Student: What surface does the binder cover on this target, an RNA polymerase sigma-70 factor from Muribaculaceae?

The target sequence is: MQENPKESSDVQLLERVHKGDSGALGLLYIRYSARVYDLALHFSGNEKEAEDITQNVFSRLWERRELLTNICSLKAYLFRMTRNEILTLFRHRKVERGYARQQMEKEPQHAPDSSMKVTTTELVEMIDIAIERMPELRKRIFMMSRYDEMTYAEIARHLDISPRTVQYHIGKALNELRKLMDVMVLFV

The starting binder is: NDALLLIEFFKWLFNGALAQQIDNLKEELKKLKEDDDDDDDDDDDDEEYLKYLEENLKQYQEFGKSFKEIFKFFLEAVTEEEEEEKKK

Predicted structure:
């Protein structure tokens, strides 16, 4: 028995969607669209784009309904579809380099059945994407603190800026990551 | 191991970034209170800055609580996933 009470309800709705029941899709939309929207909005910064991503995720769920019997975690499936829509959005904005170039995976073709839940690697990946999208100075400061383990004073000296400026940017980065993590928890 | 990656990230978060934010604010608050004992500088500017520091300190302490709850949630989810995989 691998079901938990919440996932059993999702599984029942997915089976109905698999059989062509659009009412069941509507119930899933009611349950999950806000979570998809909030994740998309965090990265897009634009309500219209977040709405478009949300519609695309649920439209694709319907289009691929014949494959739904292989899904063990709808939350993980929605997370992955939303991530892919976010990466597609960045590609269309002509993100110059970095993460989007490495992650040229198009769409989830068939959800990998080897992973039922969102993995730690997938969570860290989303955090890395968020860091890559930070303003350049903030990103540099964050990377010096996180990966070079530099103190604020050392960072300030290296960059020829005040320690208060370093503290400001780390504070903004922490708040941004907290908001992202609050949303990602809803998919785990 | 996926759990180790998550643990290392949150260790840096708690012991590095948040700790430095909180320690720096506490140190500035301590210095500002020592100066208030002796001087009648511009009281309006000092009072506003003191309030700013106190509010920021409270905010980062609340961030710490929020991150601890998030970390506990993610760690439990990863642990449950590993146990399910071992049963297969």
């Amino acid at each position: 028995m691998q079901e938990n009470p919440k996932e059993s309800s999702d599984v029942q709705l997915l089976e109905r969607v698999h059989k062509g029941d659009s009412g069941a899709l509507g119930l899933l939309y009611i349950r999950y669209s806000a979570r998809v929207y909030d994740l998309a909005l965090h990265f897009s910064g634009n309500e219209k784009e977040a709405e478009d991503i949300t519609q695309n995720v649920f439209s694709r769920l319907w289009e691929r309904r014949e494959l739904l019997t292989n899904i063990c975690s709808l939350k993980a499936y929605l997370f992955r579809m939303t991530r892919n829509e976010i990466l597609t959005l960045f590609r269309h904005r002509k993100v110059e380099r970095g993460y989007a170039r490495q992650q040229m995976e198009k769409e989830p073709q068939h959800a990998p059945d080897s992973s039922m839940k969102v993995t730690t690697t997938e969570l860290v990946e989303m955090i890395d994407i968020a860091i890559e999208r930070m303003p350049e100075l903030r990103k540099r400061i964050f990377m010096m603190s996180r990966y070079d383990e530099m103190t604020y004073a050392e960072i300030a000296r290296h960059l020829d800026i005040s320690p208060r400026t370093v503290q400001y940017h780390i504070g903004k980065a922490l708040n941004e990551l907290r908001k992202l993590m609050d949303v990602m928890v809803l998919f785990v | 191991n996926d759990a180790l990656l998550l643990i290392e990230f949150f260790k840096w978060l708690f012991n590095g970034a948040l700790a430095q934010q909180i320690d720096n604010l506490k140190e500035e608050l301590k210095k500002l209170k020592e100066d208030d004992d002796d001087d009648d500088d511009d009281d309006d500017d000092d009072e506003e800055y003191l309030k700013y520091l106190e509010e920021n300190l409270k905010q980062y302490q609340e961030f710490g609580k929020s991150f601890k709850e998030i970390f506990k949630f993610f760690l439990e989810a990863v642990t449950e996933e590993e146990e399910e995989e071992k049963k297969k």

Tutor: Its two helices cover a largely helical surface, with a hydrophobic stretch around the target's Ile127, Leu177 and Met181 and a more polar area around Tyr152, Arg164 and Gln167. All structures and binding effects here are computed, not measured, and may be mistaken.

Student: Take N24S+Y60R. The binder's Asn24 grazes target Tyr152 and Gln167, while Tyr60 lies against Gly171.

Tutor: This ranks worse than the start, which remains the working design. No reliable pose emerges. An aromatic ring may cover the bare patch at a glycine better than arginine does, but either mutation could be responsible.

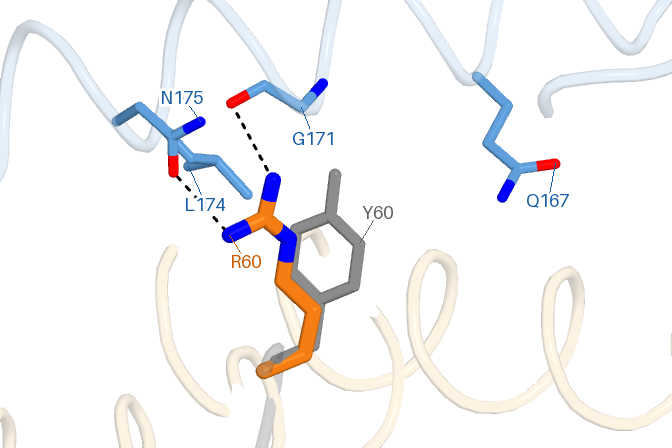
Y60R near target Gly171 and Asn175, with the old side chain gray, the new one orange and target residues blue. Only one of the repeated predictions is pictured each time, with dashes for its possible hydrogen bonds; the description keeps to bonds found in a majority of the models.

Student: What about Q20K+E27K? Gln20 rests on target Tyr152 and hydrogen-bonds to its backbone; Glu27 has no lasting contact.

Tutor: It is predicted to bind worse. Both mutations add positive charge, but without a dependable pose the cause stays open.

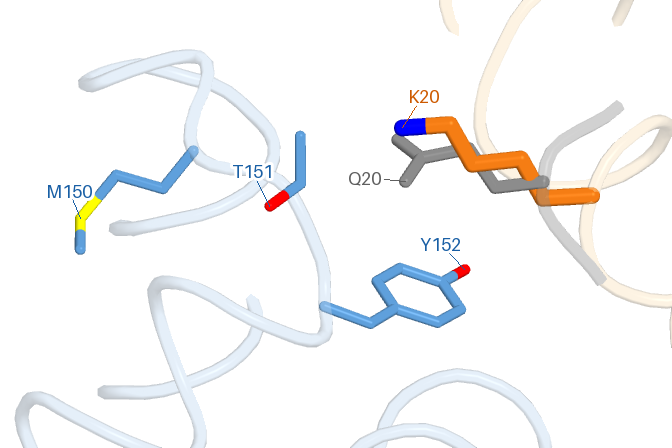
Q20K beside target Met150, Thr151 and Tyr152.

Student: In A17W+K88N, Ala17 touches target Leu174, and its backbone hydrogen-bonds to Tyr152. Lys88 sits free at the binder's end.

Tutor: That design ranks far worse, and its placement is uncertain. Tryptophan is probably too bulky for alanine's close-fitting site.

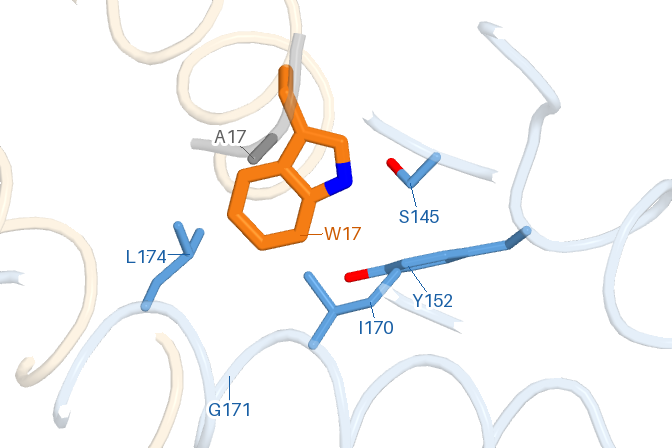
A17W among target Tyr152, Ile170 and Leu174.

Student: And A3P+Q21H? Ala3 brushes target Thr120. Gln21 hydrogen-bonds to Gln167 and touches Tyr152 and Ile170.

Tutor: The pair ranks better and becomes the working design. His21 hydrogen-bonds to target Tyr152 and packs against Gln167, Ile170, Gly171 and Leu174. A flat, polar ring plausibly suits this mixed pocket. Pro3 has no steady contact, but the binder's Asn1 gains hydrogen bonds to Thr120, so either mutation may contribute.

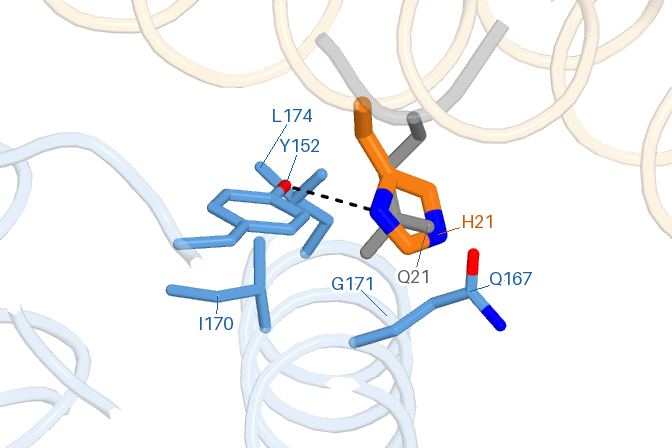
Q21H with target Tyr152, Gln167, Ile170, Gly171 and Leu174.

Student: How does A17D+H21I+E85A fare? Ala17 now touches target Arg146, His21 occupies that pocket, and Glu85 has no partner.

Tutor: Predicted binding is worse. Asp17 gains a salt bridge to target Arg146 and a hydrogen bond to Tyr152, but Ile21 keeps only Gln167. Losing the ring, or pressing a charge against Ile170 and Leu174, may outweigh those gains.

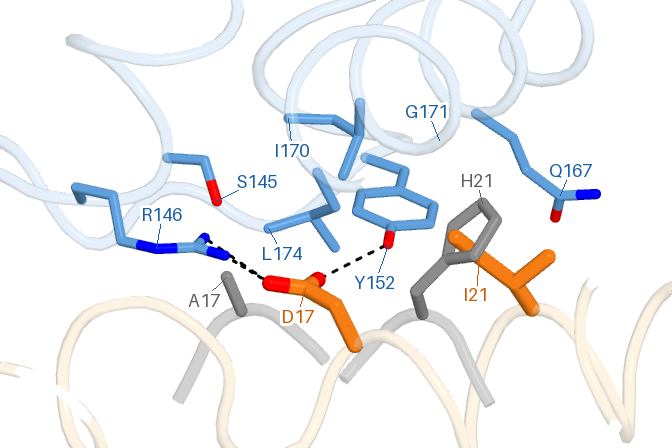
H21I and A17D near target Arg146, Tyr152, Gln167 and Leu174.

Student: Consider Q20K+E28D+I70A. Here Gln20 hydrogen-bonds to target Ser145 and Arg146, Glu28 forms a salt bridge with Arg164, and Ile70 leans on Met181.

Tutor: This one ranks far worse. Lys20 still bonds to target Ser145 and reaches Met150's backbone, but the shorter Asp28 loses Arg164 and Ala70 loses Met181. Reduced hydrophobic packing is a plausible cause, though nothing isolates it.

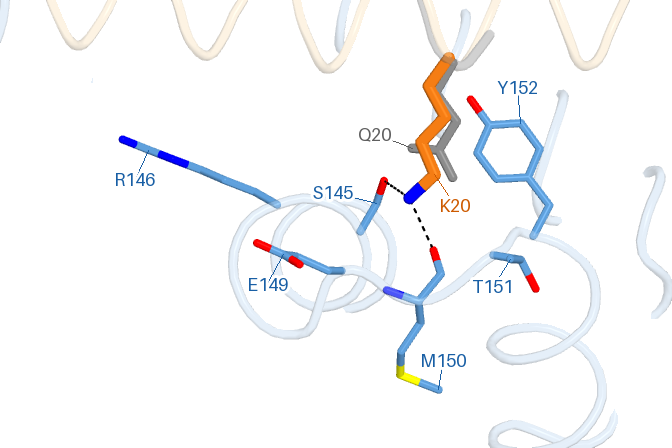
Q20K near target Ser145, Arg146, Met150 and Tyr152.

Student: What of L18Y+L25E? Leu18 only skims target Leu174, and Leu25 sits against Gln167.

Tutor: The design is predicted to bind far worse, with no trustworthy pose. The leucines might also support the binder's own helix packing, which a larger ring or a charge could upset.

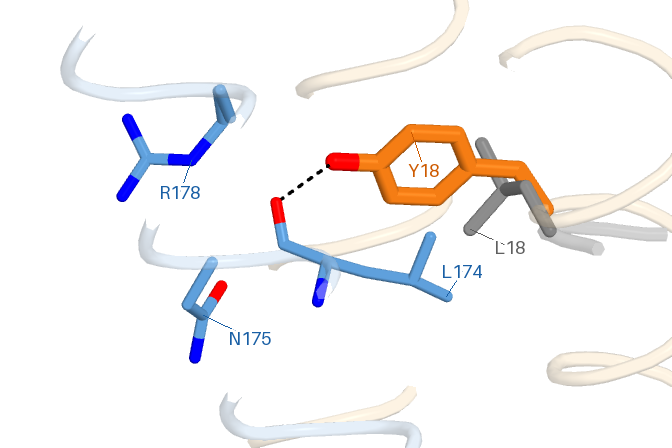
L18Y near target Leu174, Asn175 and Arg178.

Student: With F9Y+L53P, Phe9 starts against target Val124 and Ile127, and Leu53 hardly reaches Gln167.

Tutor: The ranking is about the same, so neither is kept. Tyr9 preserves the packing and hydrogen-bonds to target Asp128, while Pro53 makes no steady contact. Proline usually strains a helix and could mask a gain.

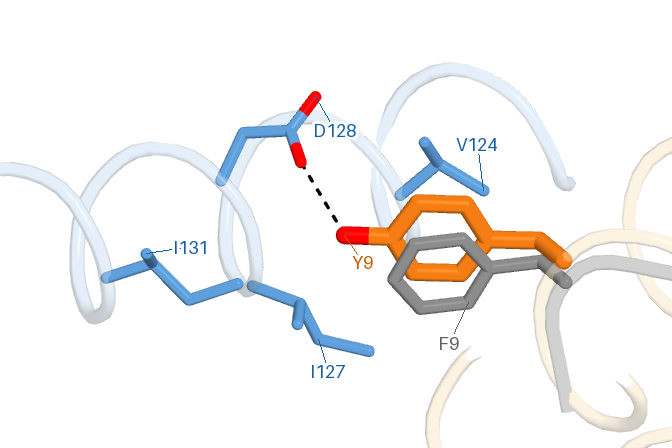
F9Y with target Val124, Ile127, Asp128 and Ile131.

Student: And D2A+F10M? Asp2 is just in reach of target Thr120, and Phe10 packs against Met181.

Tutor: It ranks better, and both mutations join the working design. Ala2 settles on target Thr121, while Met10 only grazes Met181. The binder's Leu6, Phe9 and Leu13 gain contacts with Val124, Ile131 and Met181, respectively. Smaller side chains may let this helix seat more closely, despite Asn1 losing its hydrogen bonds.

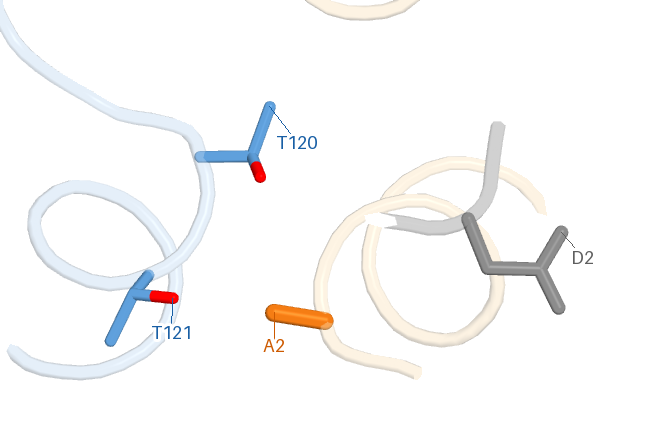
D2A near target Thr120 and Thr121, with the old binder overlaid on the new pose.

Student: In L5K+E28D+F63Y, Leu5 currently has no steady partner, Glu28 pairs with target Arg164, and Phe63 rests on Arg178.

Tutor: Predicted binding hardly changes, and the working design stays. Lys5 touches target Val124, Asp28 trades its salt bridge for a hydrogen bond to Gln167, and Tyr63 bonds to Asn175. Gains and losses may cancel, but the salt bridge seems dispensable here.

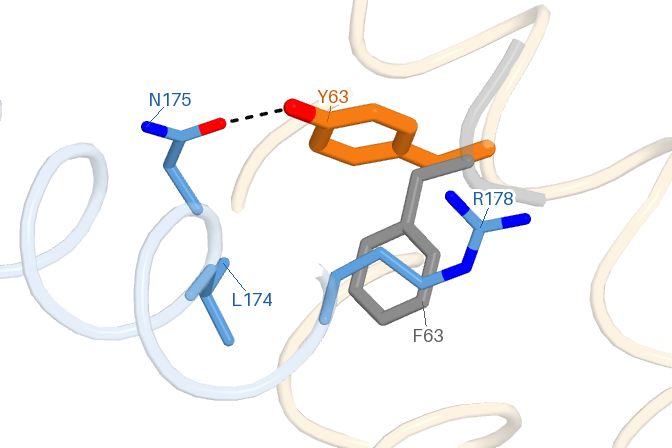
F63Y beside target Leu174, Asn175 and Arg178.

Student: What happens with L5K+F73A+A77I? Leu5 is unengaged, Phe73 contacts target Val185, and Ala77 scarcely meets Thr120 and Val188.

Tutor: This ranks better, and all three carry forward. Ile77 packs against target Thr120 and Val188, Ala73 keeps only a light touch, and Lys5 has no steady contact. Moving hydrophobic bulk one helical turn along may fit the surface better, though the credit can't be divided.

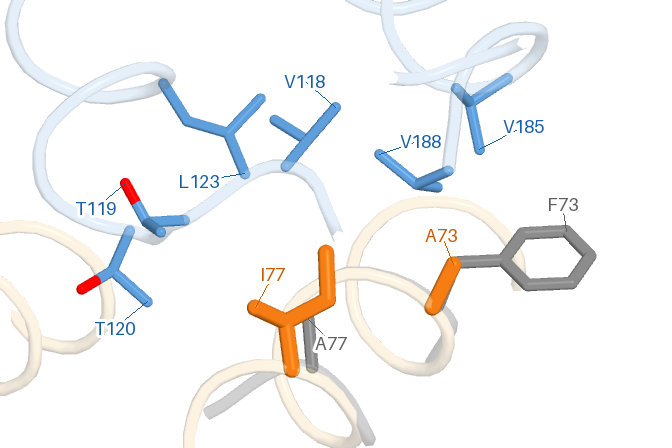
A77I and F73A near target Thr120, Val185 and Val188.

Student: How about E80Q+E81K? Glu80 forms a salt bridge with target Lys117. Glu81 touches Thr119 and hydrogen-bonds to Thr120's side chain and backbone.

Tutor: The pair is predicted to bind worse. Gln80 barely reaches target Lys117, and Lys81 loses its contacts. Acids likely suit this spot because they complement the lysine and accept hydrogen bonds.

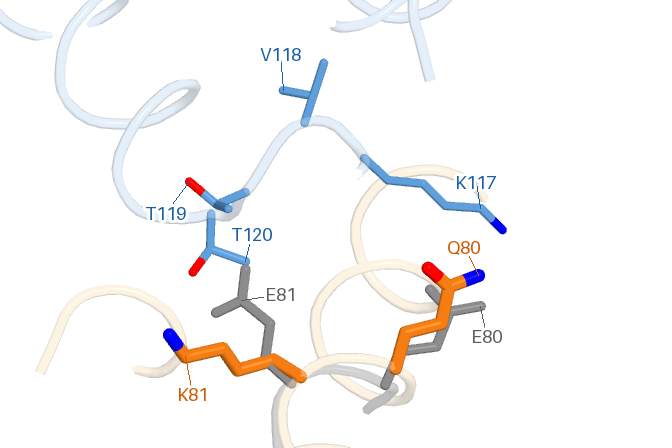
E81K and E80Q near target Lys117, Thr119 and Thr120.

Student: Take W12P+F74M. Trp12 lies on target Phe142 and Arg146; Phe74 nestles among Leu123, Met181, Met184 and Val185.

Tutor: It ranks far worse and has no convincing pose. Two aromatic anchors disappear together, and proline probably distorts the binder's first helix, so methionine alone can't be judged.

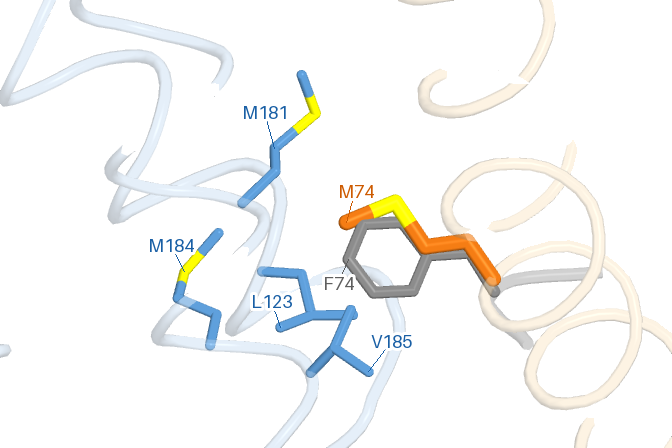
F74M among target Leu123, Met181, Met184 and Val185.

Student: And F63Y+E69K+V78A? Phe63 contacts target Arg178, Glu69 has no partner, and Val78 touches Thr120.

Tutor: The ranking stays roughly level, and none is retained. Tyr63 again hydrogen-bonds to target Asn175, but the binder's Gln59 loses its bond there, so this may be merely an exchange. Ala78 loosens from Thr120, and Lys69 stays unengaged.

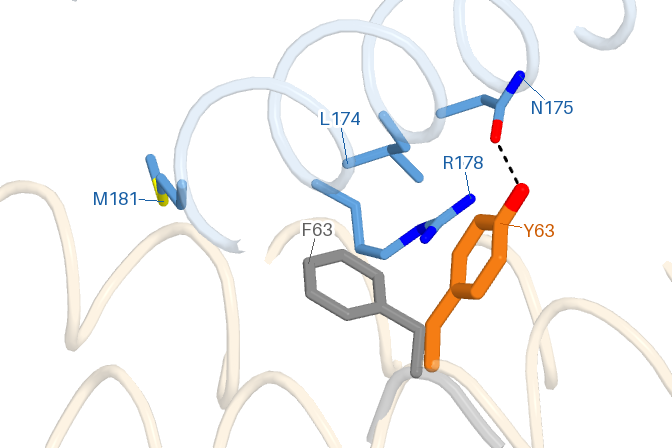
F63Y near target Asn175, Arg178 and Met181.

Student: What about Q20K+D46L? Gln20 rests on target Tyr152, and Asp46 makes no stable contact.

Tutor: Predicted binding is about the same, so the working design stands. Lys20 keeps target Tyr152 and bonds to Met150's backbone; Leu46 finds no partner. Lysine seems tolerated here, suggesting the earlier Q20K designs suffered from their accompanying mutations or different backgrounds.

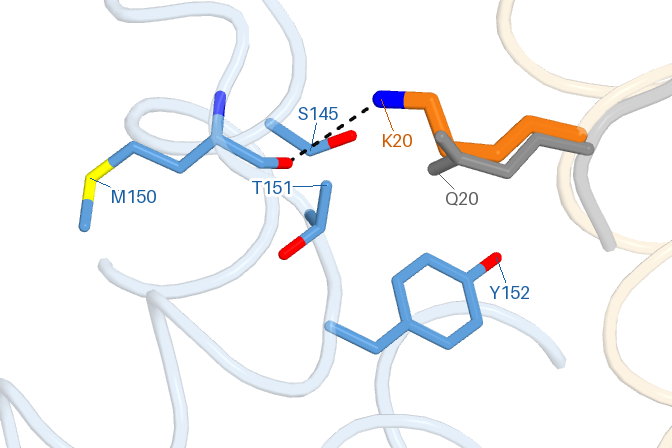
Q20K near target Ser145, Met150 and Tyr152.

Student: Which design is best overall?

Tutor: The one carrying D2A+A3P+L5K+F10M+Q21H+F73A+A77I, which ranks far better than the start and has a confidently predicted interface.

Its sequence is: NAPLKLIEFMKWLFNGALAQHIDNLKEELKKLKEDDDDDDDDDDDDEEYLKYLEENLKQYQEFGKSFKEIFKAFLEIVTEEEEEEKKK

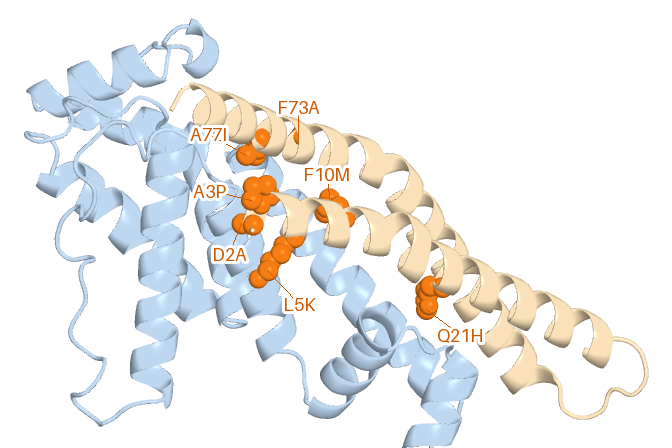
The final complex, with the target pale blue, the binder pale orange and side chains differing from the start as orange spheres.

Student: So what does this target want from a binder?

Tutor: The predictions favor broad hydrophobic coverage: the binder's Leu6 and Phe9 along target Leu123, Val124 and Ile127, Trp12 on Phe142 and Arg146, Leu13, Ile70 and Phe74 around Met181, and Ile77 against Thr120 and Val188. In the more polar area, they favor histidine at binder position 21 beside target Tyr152, and tyrosine at 60 over Gly171. Acids at 80 and 81 suit target Lys117 and Thr120, and small residues fit at 2 and 17.

Since the mutations come in groups, these preferences are inferences. The predictions argue against bulk or charge at binder position 17, proline at 12, replacing Leu18 and Leu25 together, and removing both acids at 80 and 81. They also show that an extra hydrogen bond need not improve a design.